# Exploring an antibody interface with an Arabis alpina inhibitor I9 protein

The target was an inhibitor I9 domain-containing protein from Arabis alpina, possibly just one domain of it. The binder was an antibody Fv.

Target sequence: MKITYSHRPLMKIYMVNVDLGVYHDDCKQYEQLLHKVISGRSPKDALVYCYKKIESGFAAKLTYEEAVKLKGEKGIFEVVEQKIYLIDVMKLNG

Starting design: VH: EVQLEQSGAELMKPGASVKISCKATGYSITYKYMEWIKQRPGHSLEWIGEILAAGNIPYYNEKVKGKVTFTADASSNTAYMQLSSLTSEDSAVYYCARYYKGNYYWGQGTTLTVSS VL: DIELTQSPATLSVTPGDSVSLSCRASQSVSNFLHWYQQKSHESPRLLIKYATQSLSGIPSRFSGSGSGTDFTLSINSVETEDFGVYFCQQDFQRPSTFGGGTKLDIK

In silico complex, binder last:
Amino acid sequence: MKITYSHRPLMKIYMVNVDLGVYHDDCKQYEQLLHKVISGRSPKDALVYCYKKIESGFAAKLTYEEAVKLKGEKGIFEVVEQKIYLIDVMKLNG
Amino acid sequence: EVQLEQSGAELMKPGASVKISCKATGYSITYKYMEWIKQRPGHSLEWIGEILAAGNIPYYNEKVKGKVTFTADASSNTAYMQLSSLTSEDSAVYYCARYYKGNYYWGQGTTLTVSS
Amino acid sequence: DIELTQSPATLSVTPGDSVSLSCRASQSVSNFLHWYQQKSHESPRLLIKYATQSLSGIPSRFSGSGSGTDFTLSINSVETEDFGVYFCQQDFQRPSTFGGGTKLDIK
């Protein structure tokens, strides 16, 4: 195993809202989209959730630079960092 | 109203460099790619690449590696393409193009003629 | 690179005829296939995006079909304003590529 000494880019979870006219609610299409903007790992490793019912899009673990690249892609409405609000966390644990 | 306005026609000698501009009005170029396309007379369209002004992140067609440099200036809402070491193969119309809110907008084209 | 092959290269028709233009991809591009019209001395104009979706303001006589590797642009009852060159484009993966074009001529 080779240990790389660098400031590895911080990864966060981003919520991605897509145009269903472009992406047909298909996880394979989201993986291909991710392949275009991520590096050094598999799209499956980056993909966290693939929404298929009411919501249009997916959640992915990305660096900031990858999120900016993704925001530029056709058919992407929003790329927003997922934030855990204290109230939401308390409800999940309560 | 969305418009892409390109710089004017250029007549250049072999070996020179040229910089073509593409100014957007009606929307910000910051968070969506600006694409560049080449069309030689009597030929199809060739995708040269694209640039995202946020972060100045380019993608180049491998066929133009070392020939083309993209830049973008979000404050002036303008994207640029520089071609270096010009040859007659670079004579073409060059378009900028951009996808915005479901539509694809094209500049009017910039004709580049490279002759001795 | 994904190669797009358009056929026929030229199609000569009389106004009122209905035509179909073909675009075949060397590998699947899913629905990421777009059709453009280009008239002499003009920028290309997007007609159909994502294989089947017409842009606002495009006459209803234009329609697109297909997915994966085989795509068709159909023009019902060609009008004189429709003559020009038609290109398909994929943006499924980089680099984006265009077909060689189909020229639609008056017979």

Numbering runs sequentially along each chain, not by an antibody scheme. Binder residues are marked VH or VL, and unmarked residues belong to the target.

The site had two main parts. VH covered a lysine-rich helix and loop from Val68 to Ile76. VL lay against the loop from Gly21 to His24 and the helix bearing Gln29, Gln32 and Lys36, and also reached Glu73. Both chains met at Lys74.

All structures and outcomes here reflect a computer model's view of the interface, not laboratory measurements. Each variant was built from and compared with the reference, meaning the best design up to that point.

## 1. VL Gln93 to Asp

VL Gln93, in CDR-L3, only grazed Gln32. The Asp variant showed improved predicted binding and became the reference.

The aspartate brushed Gln32, His35 and Lys36. Nearby, VL Phe32 gained packing against Gln29 and the VL Phe92 backbone gained a hydrogen bond to Gln32, while VL Gln53 stopped resting on Gly21. A negative charge near Lys36 may have helped, though no salt bridge appeared.

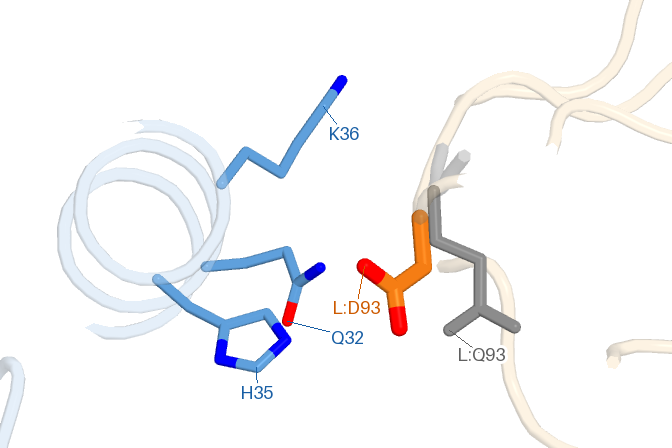
VL Gln93 to Asp, with the old side chain gray, the new one orange, and target Gln32, His35 and Lys36 blue. Each close-up shows one of several predicted models, with close polar atoms joined by dashes; only those that persist from model to model count as bonds in the text.

## 2. VL Arg94 to His

VL Arg94, also in CDR-L3, formed a salt bridge with Glu73 and a hydrogen bond to the Lys36 backbone. With histidine, predicted affinity fell far below the reference.

The model could not place this variant with confidence. Histidine is shorter and mostly uncharged, so it probably could not link the two parts of the site.

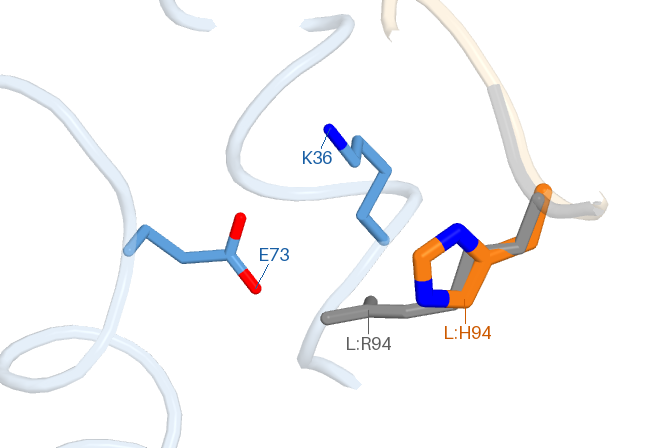
VL Arg94 to His, overlaid on the reference pose beside target Lys36 and Glu73.

## 3. VH Leu52 to Val

VH Leu52, in CDR-H2, rested against Val68. Taken on its own, the replacement with valine appeared to disfavor modelled binding.

Valine made no lasting target contact, and VH Tyr33 lost its hold on the Lys69 backbone and Glu73. New contacts formed from VH Ile57 to Val68 and from VH Tyr59 to the Lys36 backbone, but apparently did not make up for the shorter hydrophobic reach.

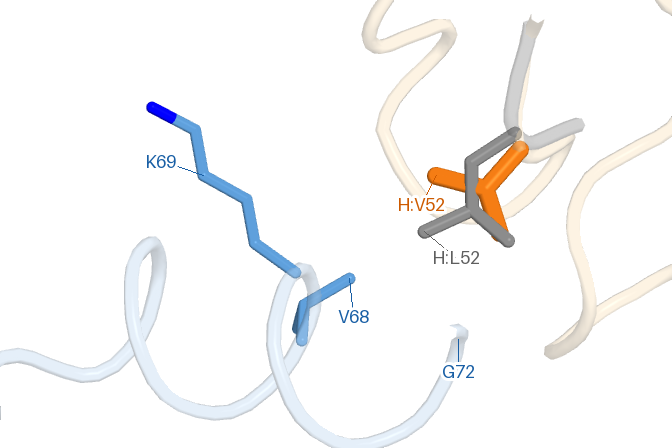
VH Leu52 to Val beside target Val68, Lys69 and Gly72.

## 4. VL Arg94 to Asn

The arginine linking Glu73 to the Lys36 backbone was next replaced with a small amide. The Asn variant showed sharply reduced predicted binding.

No reliable pose emerged. Asparagine can donate hydrogen bonds, but polarity without arginine's length and charge seemed insufficient.

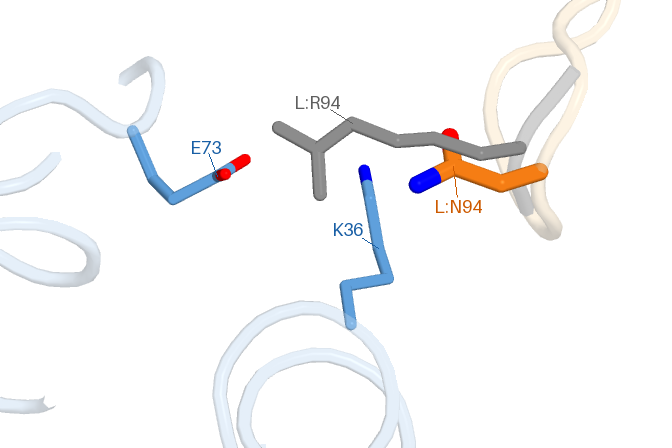
VL Arg94 to Asn, overlaid on the reference pose beside target Lys36 and Glu73.

## 5. VL Phe32 to Ala

The ring of VL Phe32, in CDR-L1, lay against Tyr23 and Gln29. With alanine, computed affinity diminished versus the reference.

The position no longer touched the target consistently, and no contacts arose elsewhere. A methyl group was probably too small to fill the space between the target's loop and helix.

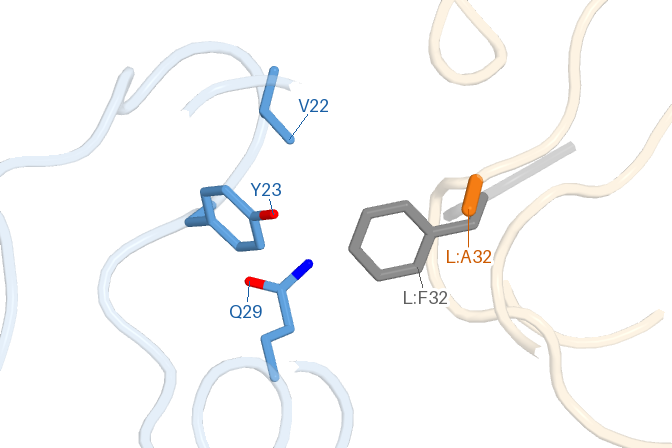
VL Phe32 to Ala beside target Val22, Tyr23 and Gln29.

## 6. VH Leu52 to Lys

VH Leu52, the hydrophobic partner of Val68, was exchanged for lysine. By itself, this replacement appeared to strongly disfavor binding in the prediction.

The binding geometry became uncertain. A positive charge plausibly suited neither the nonpolar Val68 nor the neighboring Lys69 and Lys71.

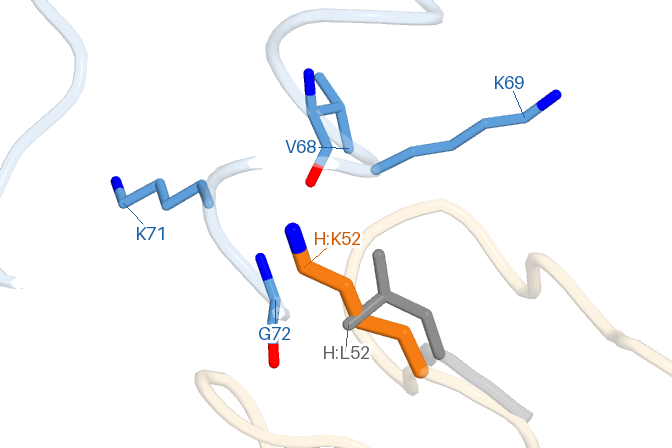
VH Leu52 to Lys, superimposed on the reference pose with target Val68, Lys69, Lys71 and Gly72.

## 7. VL Asp91 to Glu

VL Asp91, in CDR-L3, made a salt bridge with Lys74 and used its backbone to hydrogen-bond to Lys36. The Glu variant showed essentially unchanged predicted binding and was not adopted.

Glutamate kept both interactions and added packing against Lys74. The position seemed to accept either length of acid.

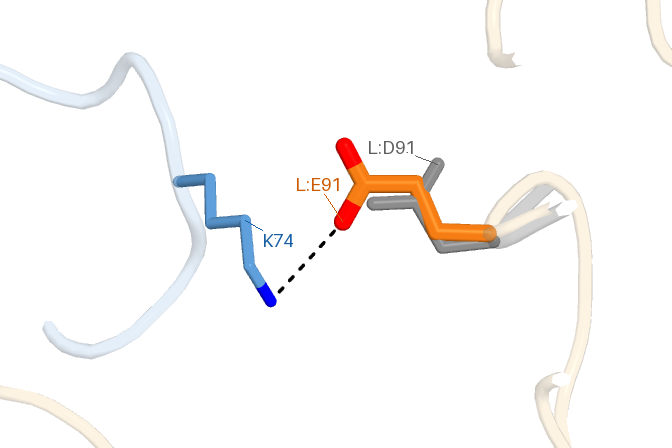
VL Asp91 to Glu beside target Lys74.

## 8. VL Asn31 to Leu

VL Asn31, in CDR-L1, leaned on His24 and hydrogen-bonded to Gln29. With leucine, expected affinity dropped steeply from the reference.

The model found no convincing placement. Leucine is similar in size but has no hydrogen-bonding group on its side chain, which suggests that the amide mattered.

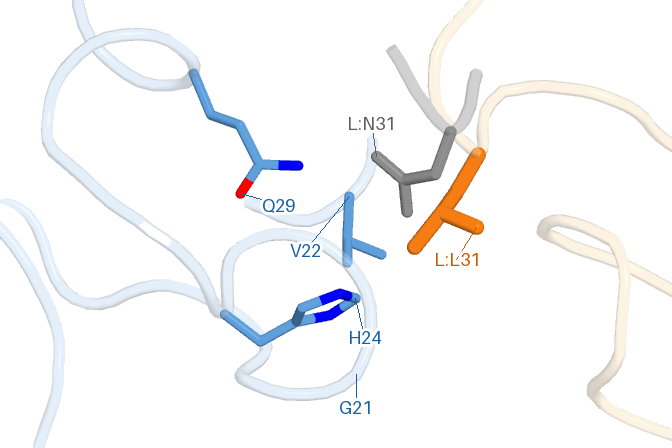
VL Asn31 to Leu beside target Gly21, Val22, His24 and Gln29.

## 9. VH Tyr31 to Asp

VH Tyr31, in CDR-H1, lay against Lys71. Taken on its own, aspartate here appeared to favor modelled binding, and it joined VL Asp93 in the reference.

The new side chain still packed against Lys71 and added a salt bridge to it. Matching the lysine's charge was probably worth more than the aromatic surface given up.

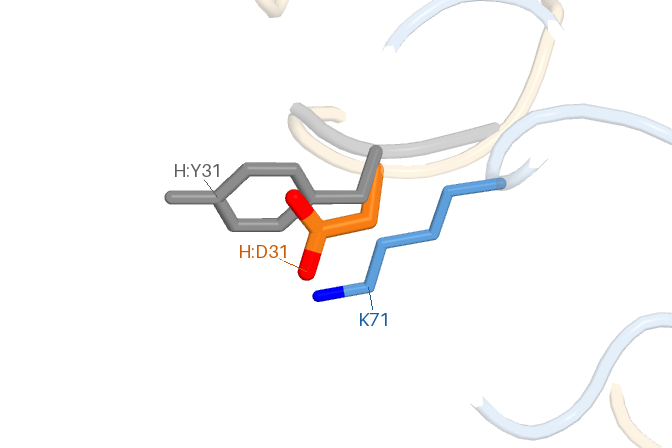
VH Tyr31 to Asp beside target Lys71.

## 10. VH Tyr99 to Phe with three VL replacements

This variant combined VH Tyr99 to Phe, VL Asn31 to Arg, VL Tyr50 to Trp and VL Phe92 to Ile. VH Tyr99 in CDR-H3 had touched Lys74, VL Tyr50 in CDR-L2 Val22, and VL Phe92 in CDR-L3 Gln32. VL Asn31 had contacted His24, Gln29 and the Val22 backbone. The variant showed reduced predicted binding.

Most contacts survived, but VL Arg31 lacked the hydrogen bond to Gln29, and VL Arg94 came close to the likewise positive Lys36. Either could have hurt, though no single replacement could be blamed.

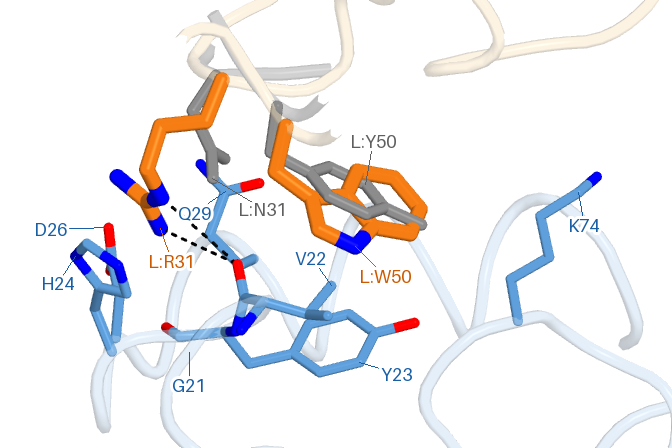
VL Asn31 to Arg and VL Tyr50 to Trp, with target residues including Val22, His24, Gln29 and Lys74.

## 11. VH Ile57 to Gln

VH Ile57, in CDR-H2, packed alongside Lys69. With glutamine, predicted affinity declined relative to the reference.

Glutamine kept that packing and added a hydrogen bond to Glu65, but VH Tyr33 lost its bond to the Lys69 backbone and its contact with Glu73. The same losses accompanied variant 3, suggesting that the hydrophobic CDR-H2 residues helped position this tyrosine.

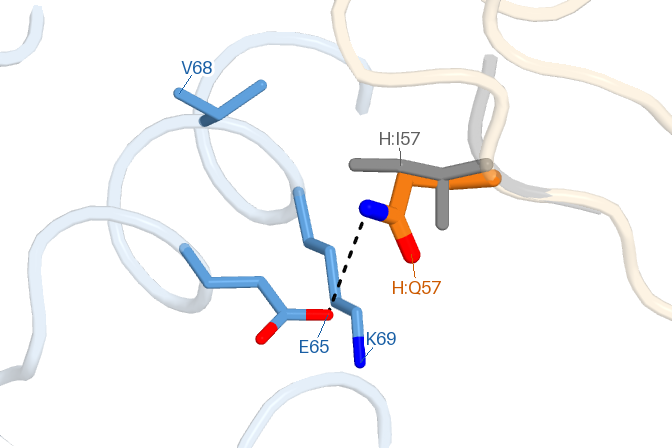
VH Ile57 to Gln beside target Glu65, Val68 and Lys69.

## 12. VL Phe92 to Met with three VH replacements

VH Asp31 to Tyr, VH Tyr33 to Gln and VH Tyr59 to Asp accompanied VL Phe92 to Met. In the reference, VH Asp31 paired with Lys71, VH Tyr33 engaged Lys69, Gly72 and Glu73, and VL Phe92 held Gln32. VH Tyr59, in CDR-H2, skimmed Lys36, Val37 and Lys69. Together, the replacements appeared to weigh heavily against computed binding.

There was no dependable pose to inspect. Undoing the gain from variant 9 and removing the VH Tyr33 ring were plausible causes, but their effects could not be separated from the rest.

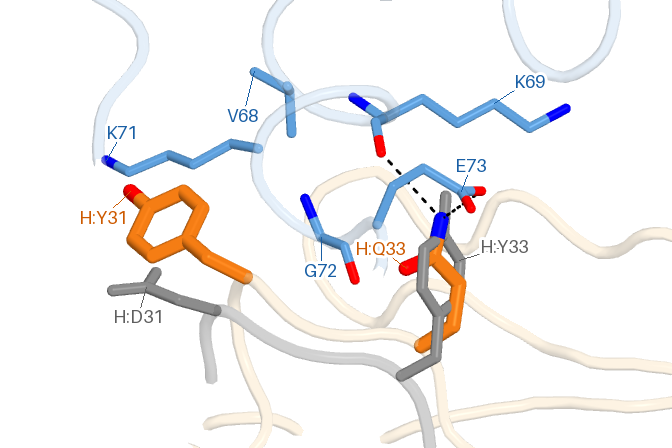
VH Tyr33 to Gln and VH Asp31 to Tyr beside target Val68, Lys69, Lys71, Gly72 and Glu73.

## 13. VL Asn31 to Gln with three VH replacements

Here VH Ile57 to Leu, VH Tyr59 to Ser and VH Tyr99 to Arg came with VL Asn31 to Gln. The old VH residues had, respectively, rested on Lys69, grazed the site and flanked Lys74, while VL Asn31 had engaged Val22, His24 and Gln29. The variant showed greatly reduced predicted binding.

Its placement was unresolved. An arginine beside Lys74 might have been repelled, but the result gave no verdict on any individual replacement.

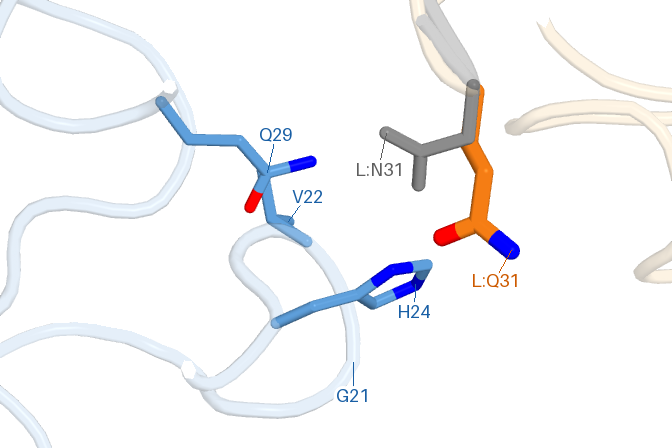
VL Asn31 to Gln, overlaid on the reference pose with target Gly21, Val22, His24 and Gln29.

## 14. VH Lys32 to Glu

VH Lys32, in CDR-H1, sat against Gly72 and hydrogen-bonded to the backbones of Lys71, Glu73 and Ile76. With glutamate, modelled affinity fell far short of the reference.

No trustworthy complex emerged. The lysine had probably donated its hydrogen bonds to carbonyl oxygens at the end of the helix. Glutamate would repel such a cluster, however many target lysines lay nearby.

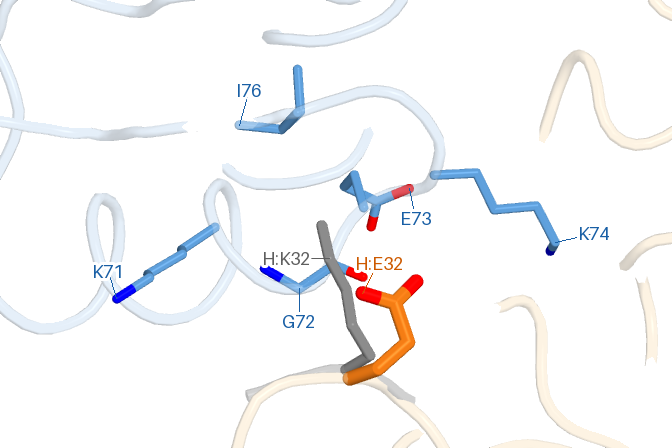
VH Lys32 to Glu, superimposed on the reference pose with target Lys71, Gly72, Glu73, Lys74 and Ile76.

## 15. Replacements in CDR-H1 and CDR-L3

This variant carried VH Lys32 to Arg, VH Tyr33 to Phe, VL Asp93 to Ala and VL Arg94 to Leu. Both VH residues had bonded to the target backbone around Gly72. VL Asp93 by now hydrogen-bonded to Gln32, and VL Arg94 linked Lys36 and Glu73. As a set, the replacements appeared to strongly disfavor predicted binding.

The model did not settle on a pose. Removing a hydroxyl, an acid and a positive group at once probably cost too much polar bonding, though each one's share was unknown.

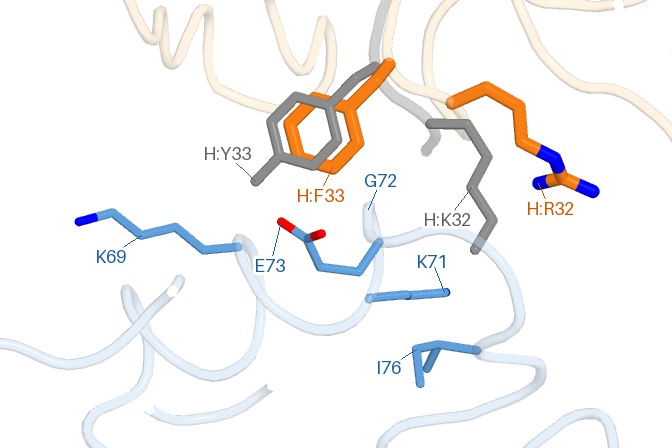
VH Lys32 to Arg and VH Tyr33 to Phe, overlaid on the reference pose with target Lys69, Lys71, Gly72, Glu73 and Ile76.

## 16. VH Asp31 to Gln with three VL replacements

VH Asp31 to Gln was combined with VL Asn31 to Asp, VL Tyr50 to Lys and VL Arg94 to Lys. The old residues had supplied the salt bridges to Lys71 and Glu73, along with contacts to Val22, His24, Gln29 and Lys36. The variant showed much weaker computed binding.

Without a credible pose, contacts could not explain the drop. Keeping a positive charge at VL position 94 was not enough in this combination.

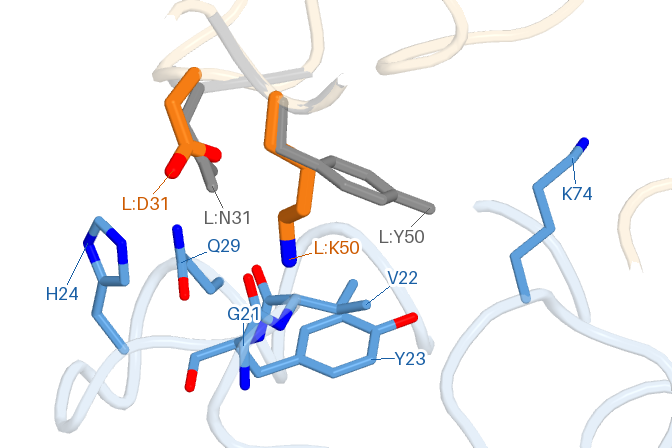
VL Asn31 to Asp and VL Tyr50 to Lys, overlaid on the reference pose with target residues including Val22, His24, Gln29 and Lys74.

## 17. VH Pro58 to Val with three VL replacements

VH Pro58 to Val came with VL Asn31 to Gln, VL Asp91 to Glu and VL Phe92 to Tyr. The CDR-H2 proline had no stable target contact. VL Asn31 had engaged Val22, His24 and Gln29, VL Asp91 Lys36 and Lys74, and VL Phe92 Gln32. Predicted affinity improved over the reference, and all four replacements were kept.

The VL residues preserved their predecessors' contacts, with VL Glu91 adding packing against Lys74 and VL Tyr92 adding a hydrogen bond to Gln32. VH Val58 still made no lasting contact, and VL Ser30 lost its bond to Gln29. The new hydroxyl may have helped, whereas VL Glu91 alone had been neutral earlier, but the gain could only be assigned to the group.

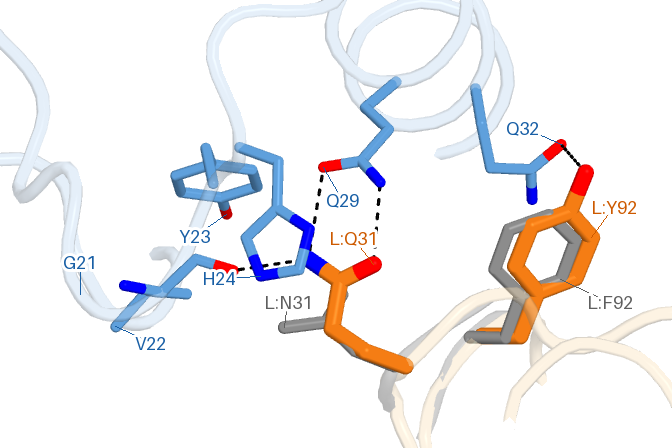
VL Asn31 to Gln and VL Phe92 to Tyr, with target residues including Val22, His24, Gln29 and Gln32.

## The final design

Variant 17 was the best overall, with a confidently modelled interface and far better predicted binding than the start. It carried VH Tyr31 to Asp, VH Pro58 to Val, VL Asn31 to Gln, VL Asp91 to Glu, VL Phe92 to Tyr and VL Gln93 to Asp.

Final sequence: VH: EVQLEQSGAELMKPGASVKISCKATGYSITDKYMEWIKQRPGHSLEWIGEILAAGNIVYYNEKVKGKVTFTADASSNTAYMQLSSLTSEDSAVYYCARYYKGNYYWGQGTTLTVSS VL: DIELTQSPATLSVTPGDSVSLSCRASQSVSQFLHWYQQKSHESPRLLIKYATQSLSGIPSRFSGSGSGTDFTLSINSVETEDFGVYFCQQEYDRPSTFGGGTKLDIK

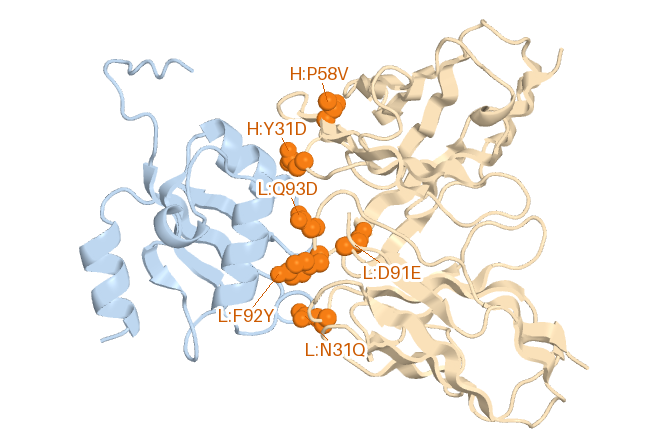
The final complex, with the target pale blue, the binder pale orange and side chains that differ from the start as orange spheres.

## What this target wants from a binder

The predictions favored positive side chains at two anchors: VH Lys32 against the backbone around Gly72, and VL Arg94 between Glu73 and Lys36. Acids were favored at VH position 31 near Lys71 and VL position 93 near Lys36, although the Lys71 salt bridge was not among the final model's steady contacts. Lys74 stayed surrounded by VH Glu35, VH Tyr99, VH Tyr104 and either acid at VL position 91.

For packing, the predictions preferred hydrophobic VH Leu52 and VH Ile57 on Val68 and Lys69, with VH Tyr33 bonded alongside, and the VL Phe32 ring against Tyr23 and Gln29. An amide suited VL position 31, and the best combination offered Gln32 a tyrosine at VL position 92.

The predictions argued against shrinking the packing residues, putting lysine next to Val68, shortening and neutralizing VL Arg94, or gaining a hydrogen bond at the expense of VH Tyr33. They also argued against adding acids simply because the site is rich in lysine: the favored charge depended on whether a position faced a lysine's side chain or its backbone.